Side-chain swaps in a minibinder against SixA

The target was the phosphohistidine phosphatase SixA from Methanoregulaceae.

Target sequence: MDLYIMRHGKAGVADHSDPRDSERCLSKPGREEISLTGAWMKAREIEFSTIASSPLRRAAETASIIARALGDPDRVTFWDELAIGPPPGTVVQKIREIMPENRILLVGHEPQLSSLVSLLICSRHECNIVLKKGGIARVRFHGDPGSGELLWLLSPGMIQEWHSKDR

Starting binder sequence: SMSRKEKLAEEFAKDLEKTLKEKGKVSEEDLKKIFFKGTGSTDESKFEQFLDVVQDNPLDREQFFNVFKMFLDMLQ

The two are predicted to dock like this:
Amino acid sequence: MDLYIMRHGKAGVADHSDPRDSERCLSKPGREEISLTGAWMKAREIEFSTIASSPLRRAAETASIIARALGDPDRVTFWDELAIGPPPGTVVQKIREIMPENRILLVGHEPQLSSLVSLLICSRHECNIVLKKGGIARVRFHGDPGSGELLWLLSPGMIQEWHSKDR
Amino acid sequence: SMSRKEKLAEEFAKDLEKTLKEKGKVSEEDLKKIFFKGTGSTDESKFEQFLDVVQDNPLDREQFFNVFKMFLDMLQ
């Protein structure tokens, strides 16, 4: 199973006095970056059997942009396990429940996603990776923590560079 | 019983609440001191990642404890 583990795109400025932070949307630059990522995935003929997202608006919007770019806007499902707070082990358990799906996209938040990648590849949390907003880690997962292989790590800047060269 | 990491997260939360009560706000410098005290770390790159998370997300108490514990796990 290949896991595309994606941090949501750049969002509007957080207002710590606003109790509706879960409703904060992607910024205009954030939507533009995610649209380029979707175009890149489409050009590579990437298909997901599941697109799972945190229920927070900024993650849901990220997932929706990708799903639309790939021609399946209704593919997005929501996992409470991907919200802010739950431990990464709960996400591993949910992934195992949907095996043997071939390729899935997970959209969520830091620090859970970095900890999840570390858990999958190292069976521990100390394997340091950095996921930027809109960044993606591709992990090939065989079902047991520590058996995963980090195939690549992409930032939005790398995808933007690809688009500028592929005129 | 409460694990070592849970005790550290509780102490971290208490230090933040004390600072907030005394100063009305927690400055980035205050947060950095409390983070290094609570984690026993001097890793500035890890603090910058923590700062990015807490600046980008208003966290309630439970979310804050869970986020801080994840950083403790990553600093092993």

All structures and changes in binding described here are computational predictions, not experimental observations.

The first mutant put glutamate in place of the binder's loop residue Asn57 and tyrosine in place of Val67 in helix 4, and was predicted to be neutral. Asn57 had hydrogen-bonded to the target's Arg58 and rested against its Ile84. Glutamate made a salt bridge with that arginine and hydrogen bonds to target His8 and His109, but also approached the negative charge of target Asp21, which may have offset the gains. Tyrosine lay against target Pro111, as valine had. The starting design remained the current lead.

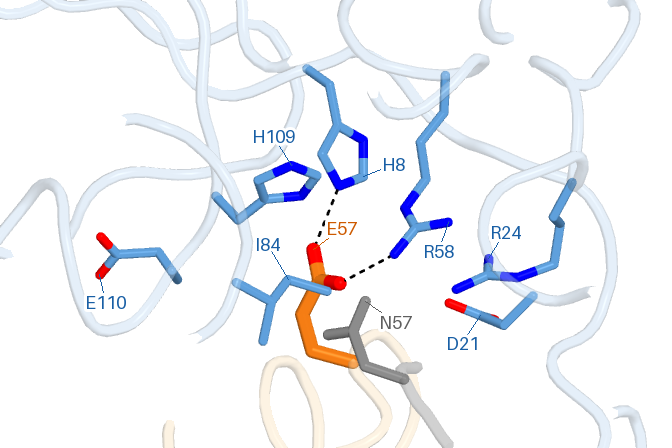
Glutamate (orange) in place of binder Asn57 (gray), with target residues in blue, including His8, Asp21, Arg58 and His109. Here and below, any dashes link polar atoms that lie close in one sampled model; the description keeps to bonds found in a majority of the models.

Phenylalanine in place of Asp56, in binder helix 3, was predicted to be strongly deleterious. The aspartate had formed a salt bridge with target Lys133 and a backbone hydrogen bond to target Arg24. The mutant could not be placed reliably on the target, plausibly because a bulky, uncharged ring is a poor partner for this basic patch.

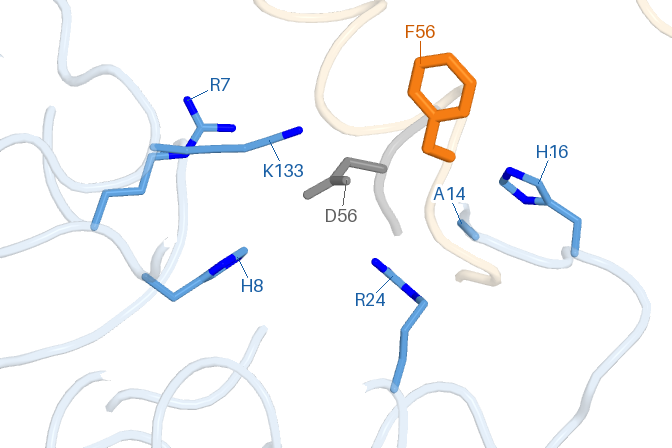
Phenylalanine in place of binder Asp56, overlaid on the earlier design's pose, with target Arg7, Arg24 and Lys133.

With tryptophan in place of Met74 in helix 4, the binder underperformed badly in silico. Methionine had leaned on target His125, and a large rigid indole may not fit where a flexible chain did, although the modelled complex was too uncertain to show this.

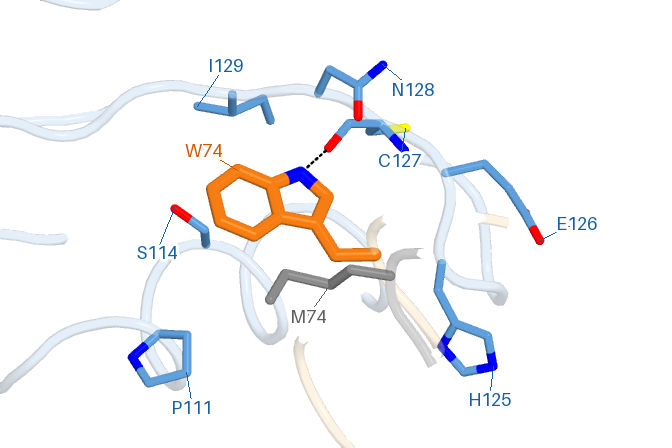
Tryptophan in place of binder Met74, with target Pro111, Ser114, His125 and Glu126.

Arginine in place of Val53 in helix 3, together with leucine in place of Gln63 in helix 4, made the binder far inferior by the score. Valine had sat against the target's Glu110 and Pro111, and glutamine against its Ile84. No dependable binding mode emerged, and the effects of the two swaps could not be separated.

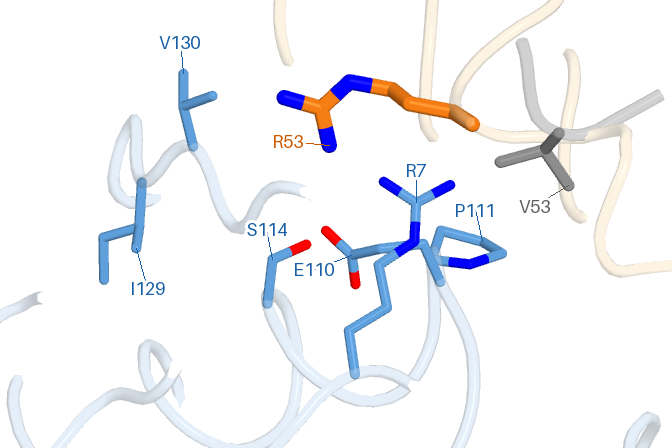
Arginine in place of binder Val53, with target Arg7, Glu110, Pro111 and Ile129.

Methionine in place of binder Val53, on its own, also underperformed by a wide margin. Its contacts could not be assigned with confidence. Since methionine is also hydrophobic, the result suggested that the surface at target Glu110 and Pro111 selects for shape, preferring a compact, branched side chain to a long one.

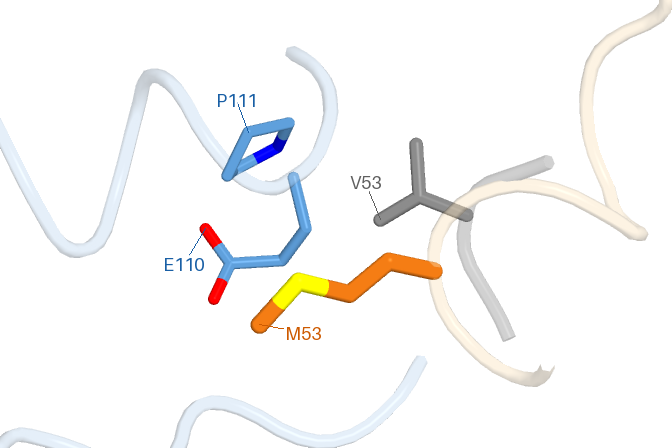
Methionine in place of binder Val53, with target Glu110 and Pro111.

The next mutant carried aspartate in place of the binder's loop Asn57 and lysine in place of Asp73 in helix 4, and was predicted to be highly deleterious. Asn57 had bonded to target Arg58, and Asp73 had lain against target His125. Either the added negative charge or the charge reversal could have been responsible, and there was no trustworthy structure to consult.

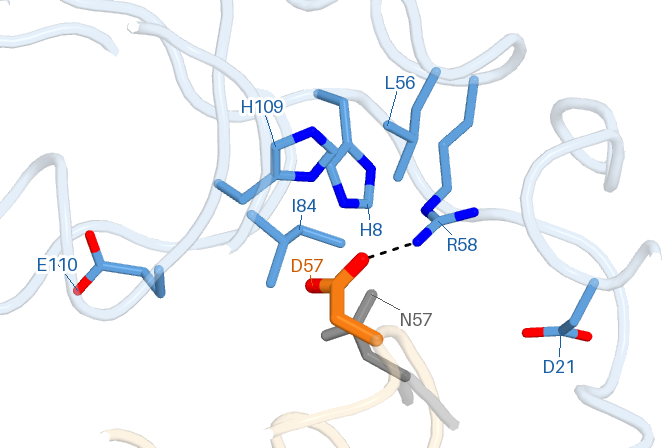
Aspartate in place of binder Asn57, with target His8, Asp21, Arg58 and Ile84.

Arginine in place of Pro58, in the same binder loop, outperformed the current lead in silico. Proline had nestled against target Ala14, His16 and Asp21. Arginine touched the target's His16, Asp18 and Asp21, hydrogen-bonded to the His16 backbone, and used its own backbone to bond to Asp21. Proline has no amide hydrogen to donate, so freeing that group may have helped. Binder Met74 also gained contact with target Ser115, while binder Gln76 left target Glu126. This mutant became the current lead.

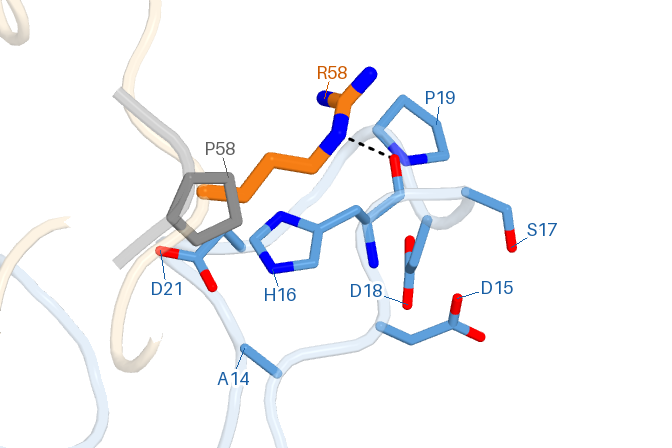
Arginine in place of binder Pro58, with target Ala14, His16, Asp18 and Asp21.

Asparagine in place of the binder's new Arg58, combined with arginine in place of Asp73 in helix 4, was far inferior by the score. The earlier contacts, with the target's His16 loop and His125 respectively, gave way to an uncertain arrangement. Both mutants with a positive charge at binder position 73 had now fared badly, though neither isolated that swap.

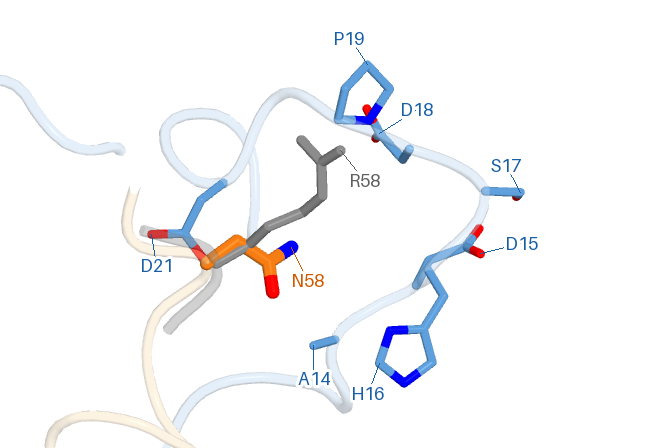
Asparagine in place of binder Arg58, with target His16, Asp18 and Asp21.

Asparagine in place of Lys46, in binder helix 3, was predicted to be severely deleterious. Lysine had hydrogen-bonded to target Asn128, whereas asparagine, probably too short to reach, found no lasting partner. Binder Met74 also lost contact with target Pro111. New bonds from binder Asp56 to target Arg7 and His8 evidently did not compensate.

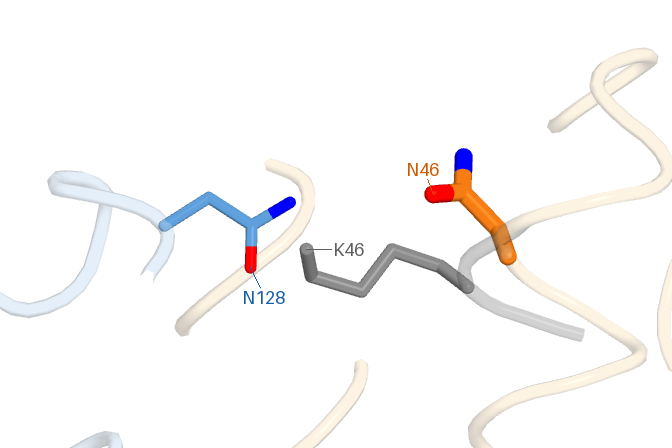
Asparagine in place of binder Lys46, with target Asn128.

A binder with valine in place of its loop Arg58 and glycine in place of Asn66 in helix 4 was superior by the score. Valine kept the packing against target His16 and Asp21 and the backbone bond to Asp21, suggesting that arginine's charge was dispensable. Asn66 had rested on target Gly85, which glycine only grazed. Elsewhere, binder Asp56 gained a salt bridge with target Arg7, and binder Met70 reached target Pro88. Neither swap could be credited alone, and both passed into the current lead.

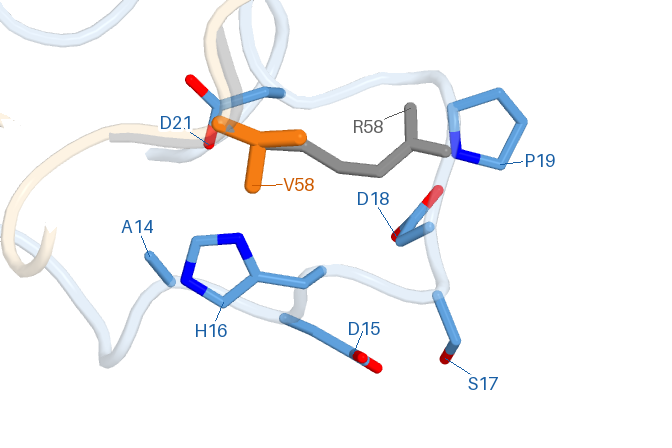
Valine in place of binder Arg58, with target His16, Asp18 and Asp21.

Next came isoleucine in place of both Val53 in binder helix 3 and Met70 in helix 4, a pair predicted to be beneficial. Ile53 covered target Glu110 and Pro111 as valine had, preserving the branch near the backbone. Ile70 kept methionine's contacts with target Pro88, Pro111 and Gln112 but not Gly85. The backbone of binder Gln55 gained a hydrogen bond to target His16, while binder Asp52 and Asp56 lost their salt bridges to target Arg7, and binder Asn57 parted from target Ile84. A snugger hydrophobic fit around Pro111, from either swap or both, may have outweighed those losses. This became the current lead.

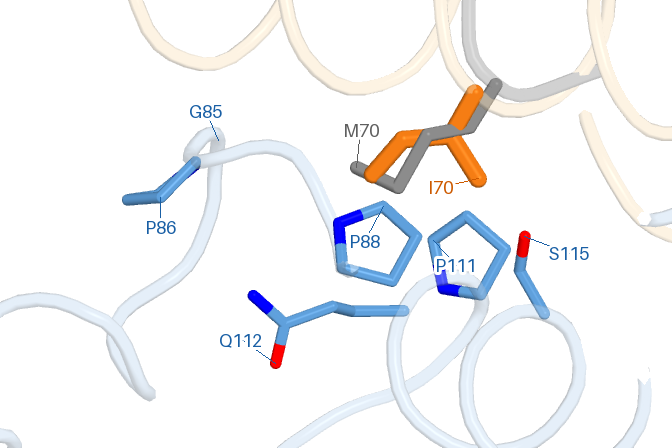
Isoleucine in place of binder Met70, with target Gly85, Pro88, Pro111 and Gln112.

Arginine in place of the binder's Ile53 underperformed sharply in silico. It still lay against target Glu110 and Pro111, and even added a salt bridge to Glu110 and a hydrogen bond to the backbone of target Ile129. However, binder Lys46, Gln55 and Phe71 lost their respective contacts with target Asn128, His16 and Pro111. Accommodating the long side chain seemed to unsettle the wider interface, consistent with the earlier methionine and arginine results here.

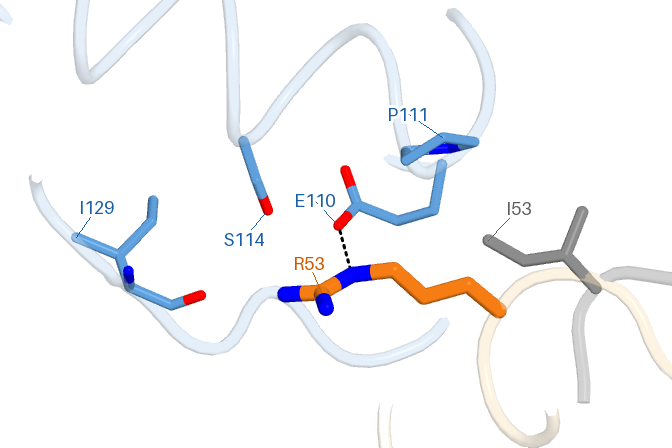
Arginine in place of binder Ile53, with target Glu110, Pro111, Ser114 and Ile129.

Glutamate in place of Lys14 in binder helix 1, with aspartate in place of its loop residue Thr42, was predicted to be neutral. Neither position engaged the target persistently before or after, which probably explains the indifference. The swaps were not kept.

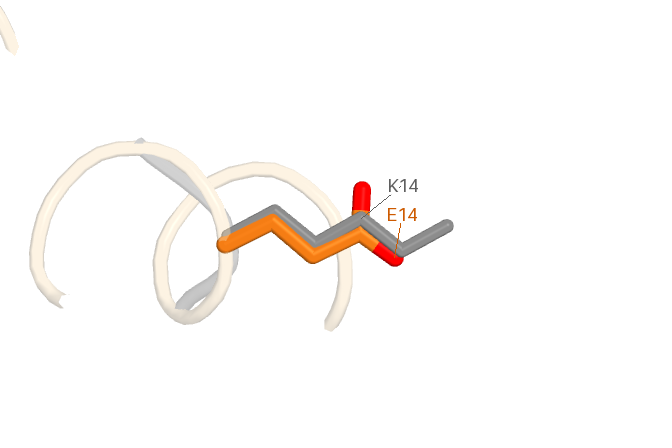
Glutamate in place of binder Lys14, with no target residue near enough to draw.

Phenylalanine in place of the binder's loop residue Leu59 was inferior by the score. Both side chains lay against target Ile84, so the contacts did not explain the difference.

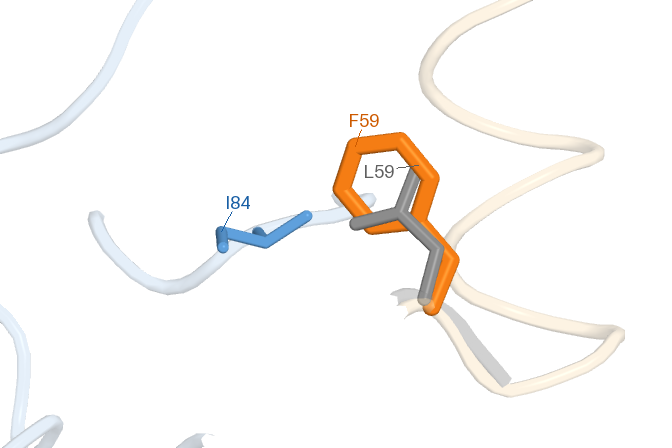
Phenylalanine in place of binder Leu59, with target Ile84.

In binder helix 4, leucine in place of Ile70 and arginine in place of Met74 together underperformed in silico. Leucine stayed on target Pro111 and Gln112 but traded Pro88 for Ser115. Where methionine had simply touched Ser115, arginine hydrogen-bonded to the target's Ser114, Ser115 and Pro111 backbone, lay along His125 and Glu126, and formed a salt bridge with Glu126. Meanwhile, binder Lys46 lost its bond to target Asn128. The lost contacts, or the cost of stripping water from arginine, may have exceeded the polar gains.

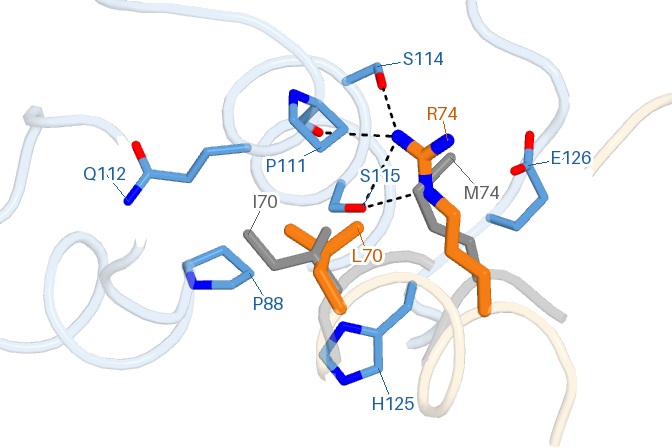
Arginine in place of binder Met74 and leucine in place of Ile70, with target Pro88, Pro111, Ser115 and Glu126.

Arginine in place of Gly66 and tryptophan in place of Val67, also in binder helix 4, were predicted to be strongly deleterious. The small originals had skimmed target Gly85 and rested on target Pro111, respectively. Two large replacements may have crowded this surface, but the model settled on no convincing complex.

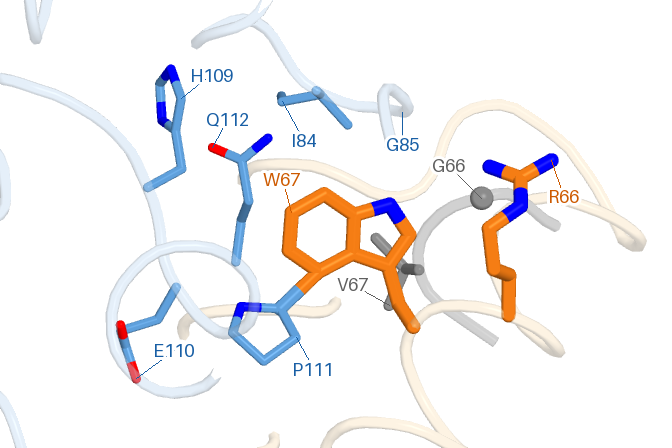
Tryptophan in place of binder Val67 and arginine in place of Gly66, with target Ile84, Gly85, Pro111 and Gln112.

Aspartate in place of the binder's loop Asn57, this time alone, was inferior by the score. The hydrogen bond to target Arg58 gave way to salt bridges with target Arg24 and Arg58, but the carboxylate sat near target Asp21. Repulsion there may have outweighed the attraction. Glutamate had faced the same neighbour in the neutral first mutant, but had also reached the target's histidines and come with a second swap.

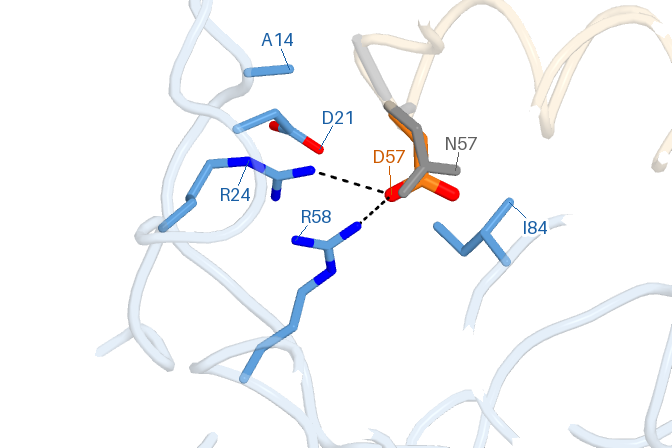
Aspartate in place of binder Asn57, with target Asp21, Arg24 and Arg58.

The best design overall thus carried isoleucine in place of Val53, valine in place of Pro58, glycine in place of Asn66 and isoleucine in place of Met70. It was far superior to the start by the score, and its interface was predicted with confidence.

Final binder sequence: SMSRKEKLAEEFAKDLEKTLKEKGKVSEEDLKKIFFKGTGSTDESKFEQFLDIVQDNVLDREQFFGVFKIFLDMLQ

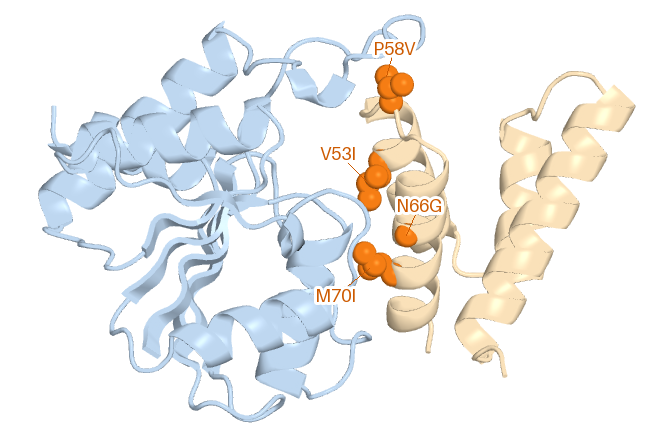
The whole final complex, with the target pale blue, the binder pale orange and side chains that differ from the start as orange spheres.

Taken together, the predictions favored a close hydrophobic fit around target Pro111, supplied by binder Ile53, Val67, Ile70 and Phe71, and flanked by binder Leu59 and Gln63 on target Ile84 and binder Met74 on target Ser115. Position 53 did best with a compact, beta-branched side chain. Around this core they favored polar anchors on the binder: a long Lys46 for target Asn128, an acidic Asp56 for target Lys133 and a neutral Asn57 for target Arg58. At binder position 58, the preferred designs had valine or arginine, lying against target His16 with the backbone bonded to target Asp21.

On the binder, the predictions argued against long side chains at 53, aromatic replacements at 56, 59 and 74, shortening Lys46 and aspartate at 57. Positive charge at 73 or 74 and combined bulk at 66 and 67 were also disfavored, though only in paired swaps. Extra salt bridges brought no predicted benefit when they came with a nearby like charge or the loss of the Lys46 anchor.